# Editing a nanobody against an integron gene cassette protein

A tyrosine on a helix of the target, an integron gene cassette protein, lay at the centre of the modelled site, with the nanobody's CDR1 and CDR2 side chains gathered around it.

Target sequence: MRYLPIRDIAATFRRGKSVEQFLGCSPLHPDYIRHIELRPVDGSVQIWVYDVQDIGSEQYTDLYDFPYLAPEDLDAAAATFQAPNAAIAYAETSLATHPHRWVNLGVAESEYLDYIRAGRPAVWPEMA

Starting nanobody: EVQLVESGGGLVQAGGSLRLSCAASGFTSSNYIMDWYRQAPGKQRVVVASIFSDGGTFYSNSVKGRFTISRDNAKNTVYLQMNSLKPEDTAVYYCAAIEISEDDYSASVYWGQGTQVTVSS

All structures and binding changes here were predicted by computer, and none was measured at the bench. Numbering runs sequentially along each chain and follows no antibody scheme.

At the start, binder Ile33, Ser50, Phe52 and Phe58 surrounded that tyrosine, Tyr90. Binder Asp35 and Tyr37 formed hydrogen bonds farther along the helix, and framework Lys64 made a salt bridge with target Asp73.

## Candidate 1: Y32N, I100F, D104G

Combining Y32N in CDR1 with I100F and D104G in CDR3 gave a large predicted loss. None of the original residues touched the target steadily, and the candidate could not be placed reliably, so contacts did not explain the result. The starting nanobody remained the working design.

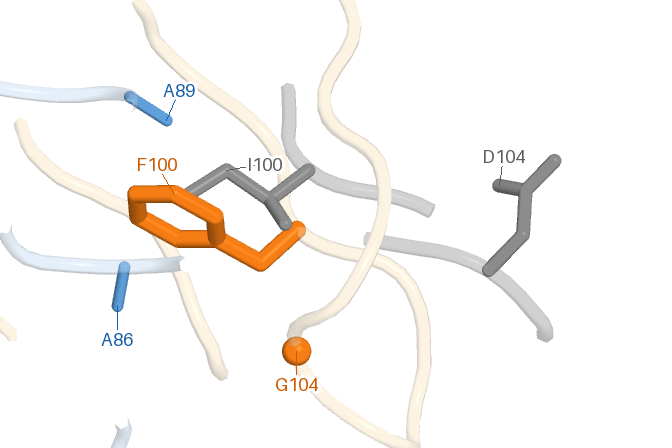
I100F and D104G are shown near target Ala86 and Ala89, with old side chains gray, new ones orange and target residues blue. The close-ups each come from a single predicted structure, whose polar contacts are dashed; the description keeps to bonds found in a majority of the models.

## Candidate 2: V109I

V109I in CDR3 caused a large predicted loss by itself. Valine had rested against target Thr93, whereas the isoleucine version had no dependable pose. Isoleucine is only one carbon larger, which suggested little spare room there.

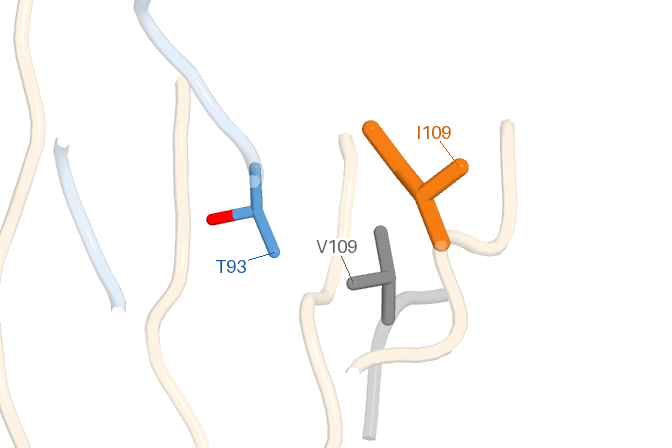
V109I is shown beside target Thr93.

## Candidate 3: F58Y, I98Y, E102D

A large predicted loss followed F58Y in CDR2 with I98Y and E102D in CDR3. Binder Phe58 had lain against target Ala78, Tyr90 and Leu95, Ile98 had met target Thr93, and Glu102 had lacked a steady partner. A ring at 98 may have crowded the helix, but the new pose was uncertain and no edit was isolated.

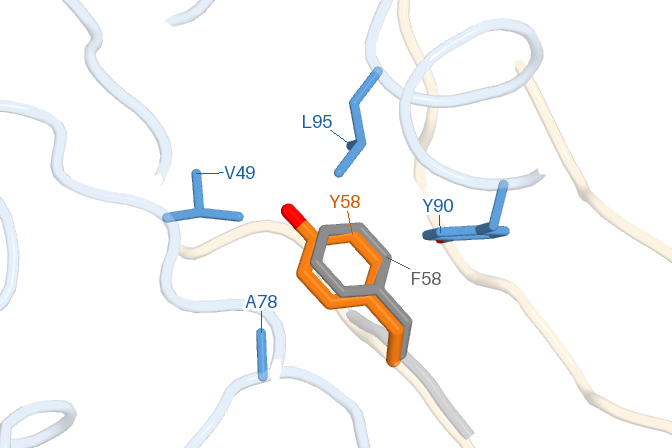
F58Y is overlaid on the earlier pose, with target Val49, Ala78, Tyr90 and Leu95.

## Candidate 4: I33V, F58Y, Y105D

I33V, F58Y and Y105D, one edit in each CDR, produced a predicted loss. Binder Ile33 and Phe58 had both touched target Tyr90, while Tyr105 had leaned on target Asn85. Trimming position 33 could have loosened the packing, though without a trustworthy pose the three effects could not be separated.

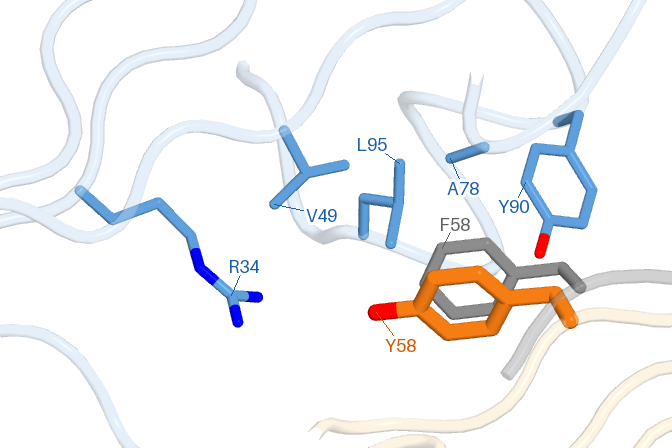
F58Y appears among target Arg34, Val49, Ala78, Tyr90 and Leu95.

## Candidate 5: D103N

D103N in CDR3 brought a predicted gain and entered the working design. Aspartate had made no steady contact, and asparagine only grazed target Asn85, too little to explain the gain. In the new model, binder Ile100 lay against target Ala86 and Ala89. Removing a charge while keeping the side chain's size may have helped the loop settle on the helix.

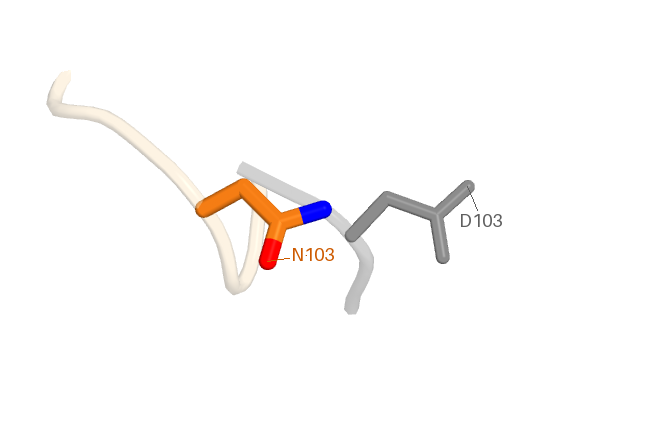
D103N is shown with the old binder laid onto the new pose and no target residue close enough to draw.

## Candidate 6: D104Q

Next door in CDR3, D104Q led to a large predicted loss against the new working design. Aspartate had merely brushed target Asn85, and the glutamine version found no reliable placement. So light a contact did not account for the loss; an effect on loop shape was possible.

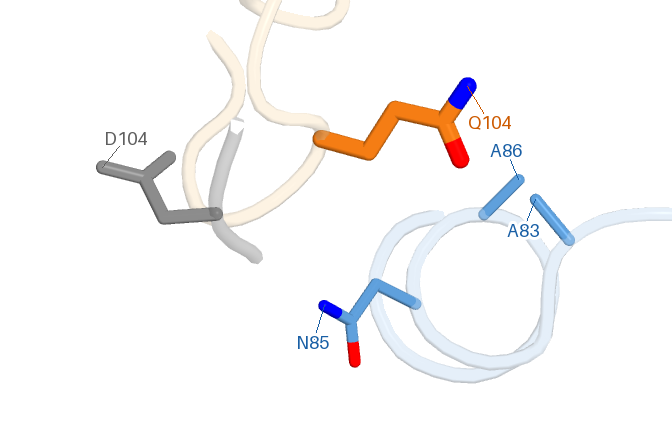
D104Q is drawn with target Ala83, Asn85 and Ala86.

## Candidate 7: I100Y

The CDR3 edit I100Y came out as a large predicted loss. Isoleucine had covered target Ala86 and Ala89, whose methyl groups offer a shallow nonpolar surface. A longer, rigid ring with a polar tip may have fitted it poorly, although the model was too uncertain to show how.

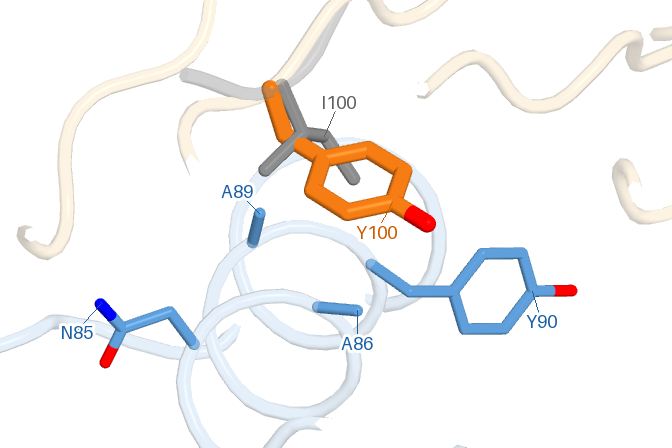
I100Y is shown with target Asn85, Ala86, Ala89 and Tyr90.

## Candidate 8: D35N, F52H, N103R

Together, D35N in CDR1, F52H in CDR2 and N103R in CDR3 gave a large predicted loss. Binder Asp35 had hydrogen-bonded to target Ser94, Phe52 had nestled among target Ala79, Phe81 and Tyr90, and Asn103 had skimmed target Asn85. No credible pose remained. A weaker acceptor at 35, a more polar ring at 52 or a long cation at 103 could each have contributed.

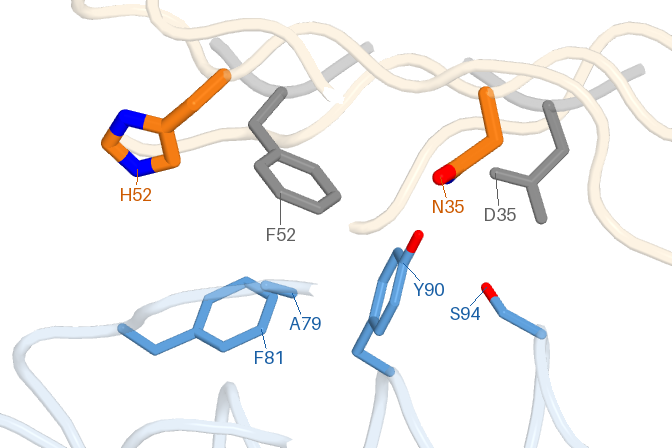
F52H and D35N appear with target Ala79, Phe81, Tyr90 and Ser94.

## Candidate 9: S50D

With S50D in CDR2, the predicted loss was large. Serine had both pressed against target Tyr90 and hydrogen-bonded to it, while the aspartate version's placement was unresolved. A larger, charged group was probably costly to bury beside that ring.

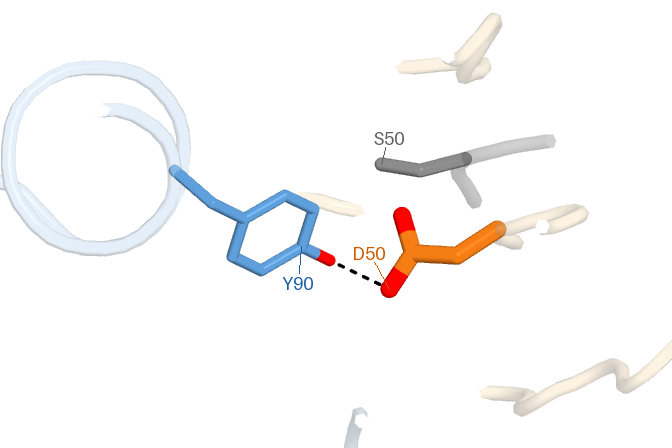
S50D is shown next to target Tyr90.

## Candidate 10: I33A

I33A in CDR1 resulted in a large predicted loss. In the working design, isoleucine had reached target Phe81 and Tyr90. The candidate had no convincing pose, but alanine's lone methyl was likely too short to fill the space against those rings.

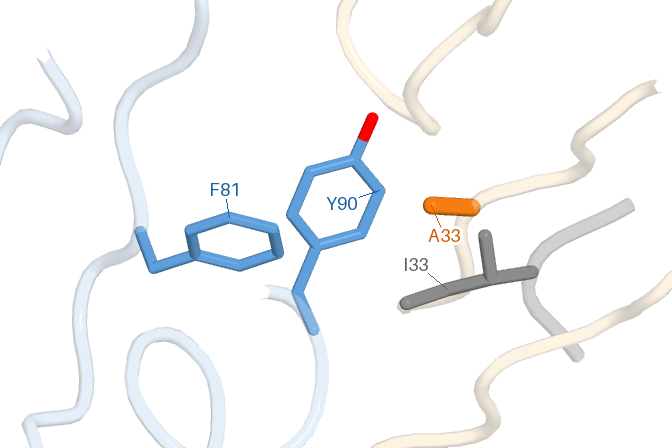
I33A is drawn beside target Phe81 and Tyr90.

## Candidate 11: I33L, I98K, V109K

A large predicted loss came from I33L in CDR1 with I98K and V109K in CDR3. Binder Ile33 had contacted target Phe81 and Tyr90, and binder Ile98 and Val109 had shared target Thr93. Two lysines may have brought too much charge into close packing, and leucine branches differently from isoleucine. The uncertain model could not distinguish these causes.

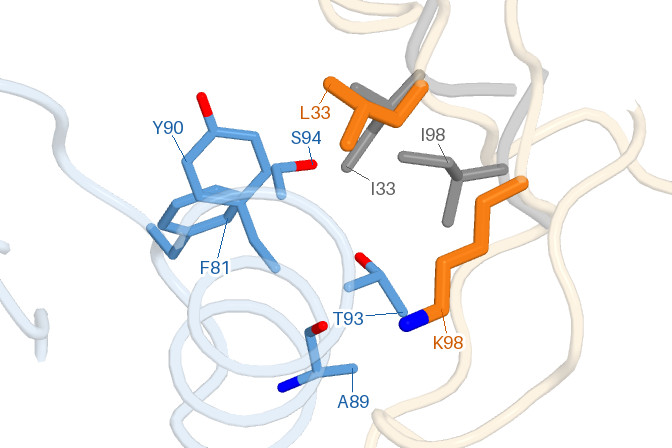
I33L and I98K are overlaid on the earlier pose, with target Phe81, Ala89, Tyr90, Thr93 and Ser94.

## Candidate 12: F52Y, F58I, D104S

F52Y and F58I in CDR2, joined by D104S in CDR3, yielded a large predicted loss. The two phenylalanines had together covered target Ala78, Ala79, Phe81, Tyr90 and Leu95, and binder Asp104 had lightly met target Asn85. Adding a hydroxyl to one ring and removing the other may have spoiled that hydrophobic fit, but the pose was unreliable and the loop edit could also have mattered.

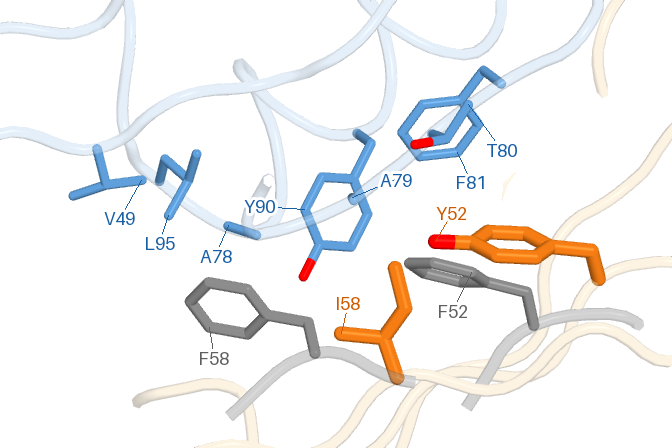
F58I and F52Y are shown with target residues including Ala78, Ala79, Phe81, Tyr90 and Leu95.

## Candidate 13: F58Y

On its own, F58Y in CDR2 gave a predicted gain, joining D103N in the working design. Tyrosine kept the packing with target Ala78 and Leu95 but gave up that with Tyr90. Its hydroxyl made no hydrogen bond to the target, so contacts left the gain unexplained. The losses of candidates 3 and 4, which included this edit, probably reflected their other edits or the absence of D103N.

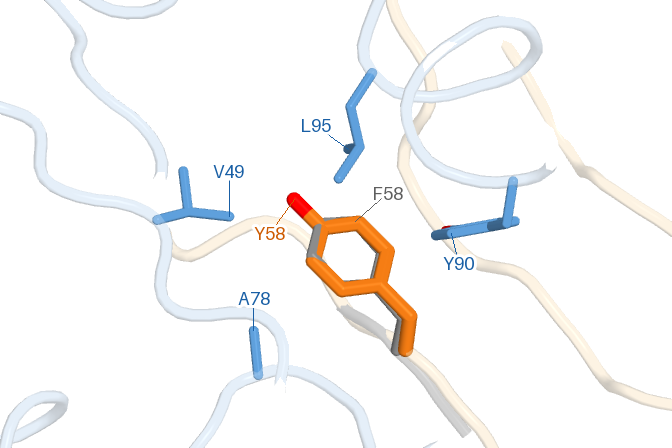
F58Y is drawn with target Val49, Ala78, Tyr90 and Leu95.

## Candidate 14: E102D

Shortening a CDR3 side chain with E102D produced a predicted loss, and the edit was dropped. Neither acid touched the target consistently. Elsewhere, binder Ile33 picked up a contact with target Phe81 that the current working design lacked, while framework Asn61 lost target Ala70. This hinted at a small shift in pose without clearly explaining the loss.

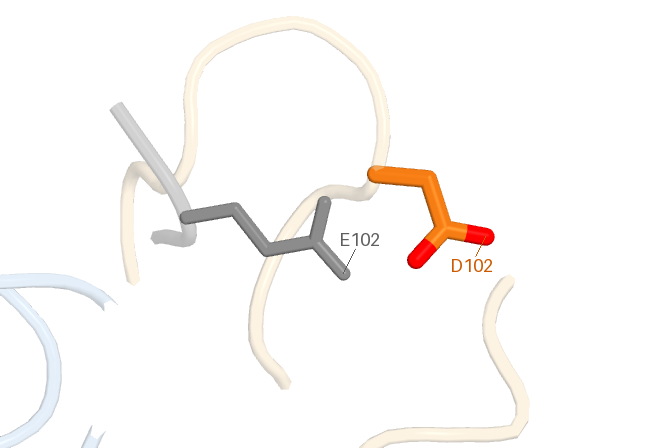
E102D is shown with the old binder laid onto the new pose and no target residue within drawing range.

## Candidate 15: N31D, Y105A, S106T

N31D in CDR1 with Y105A and S106T in CDR3 delivered a predicted gain, and all three were carried forward. Binder position 31 had no steady contact before or after. Ala105 retained the tyrosine's contact with target Asn85 and added Ile88, while binder Thr106 newly grazed target Ala89.

The binder's unedited Glu102 now rested on target Ala83 and made a backbone hydrogen bond with Asn85. Less bulk at 105 may have let CDR3 approach the helix, although no single edit could be credited.

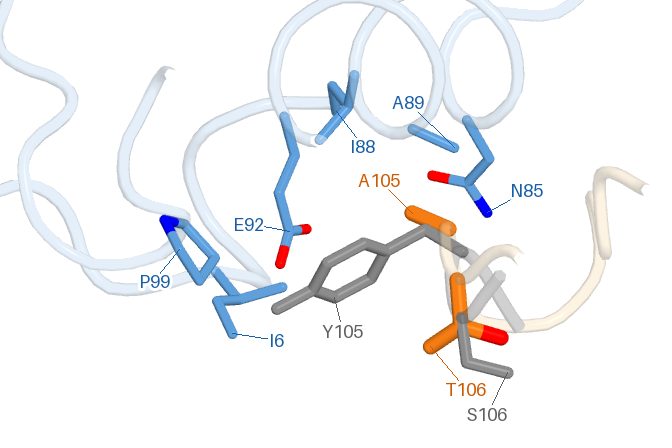
Y105A and S106T appear with target residues including Asn85, Ile88, Ala89 and Glu92.

## Candidate 16: I100W, E102H, D104S

The CDR3 edits I100W, E102H and D104S caused a large predicted loss and were not kept. Binder Ile100 had lain across target Ala86, Ala89 and Tyr90. Glu102 had met target Ala83 and Ala86 and formed its backbone bond with Asn85, which binder Asp104 also brushed. Tryptophan may have been too bulky, in line with I100Y, but the candidate lacked a reliable pose and the other edits remained possible causes.

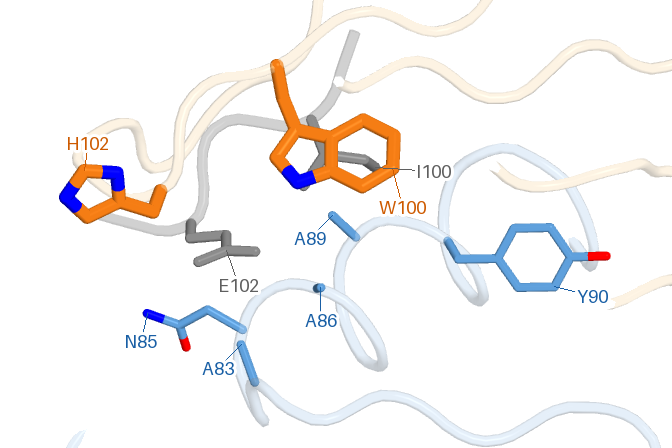
I100W and E102H are overlaid on the earlier pose, with target Ala83, Asn85, Ala86, Ala89 and Tyr90.

## The final design

Candidate 15 was the best overall. It carried N31D, F58Y, D103N, Y105A and S106T, and showed a large predicted gain over the start, with a confidently modelled interface.

Final sequence: EVQLVESGGGLVQAGGSLRLSCAASGFTSSDYIMDWYRQAPGKQRVVVASIFSDGGTYYSNSVKGRFTISRDNAKNTVYLQMNSLKPEDTAVYYCAAIEISENDATASVYWGQGTQVTVSS

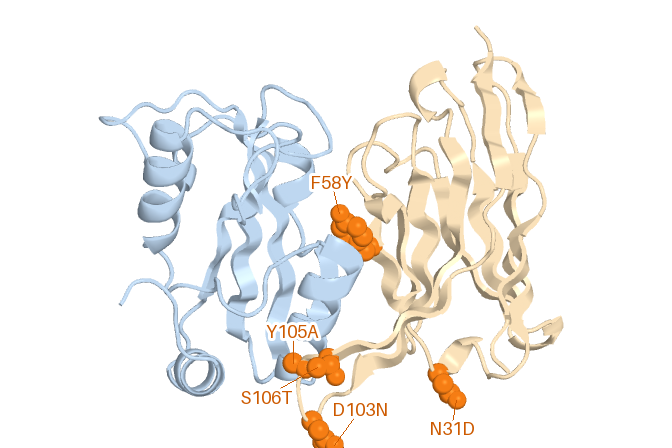
The whole final complex shows the target in pale blue and the binder in pale orange, with side chains that differ from the start as orange spheres.

## What this target wants from a binder

The predictions favored hydrophobic packing around target Tyr90 and Phe81, supplied by binder Ile33 and Phe52, with a small, neutral Ser50 hydrogen-bonding to the tyrosine. At binder position 58, tyrosine was preferred to phenylalanine over target Ala78 and Leu95. Polar anchors flanked this core: binder Asp35 and Tyr37 bonded to target Ser94, Tyr37 also bonded to the backbone of target Thr93, and binder Lys64 paired with target Asp73. Tyr37 and Lys64 were never edited, so their value was inferred from contacts alone.

Along the target helix, the models favored compact side chains in CDR3: aliphatic Ile98, Ile100 and Val109, neutral Asn103, and Ala105 with Thr106, a pair tested only alongside Asp31. Glutamate was preferred to aspartate at 102, and every candidate that replaced Asp104 showed a predicted loss.

Single edits argued against alanine at binder position 33, aspartate at 50, tyrosine at 100, glutamine at 104 and even one extra carbon at 109. Phenylalanine or tryptophan at 100, more polar rings at 52 and lysines facing target Thr93 appeared only in losing combinations. That was weaker evidence, since F58Y also appeared in two such combinations before giving a predicted gain alone.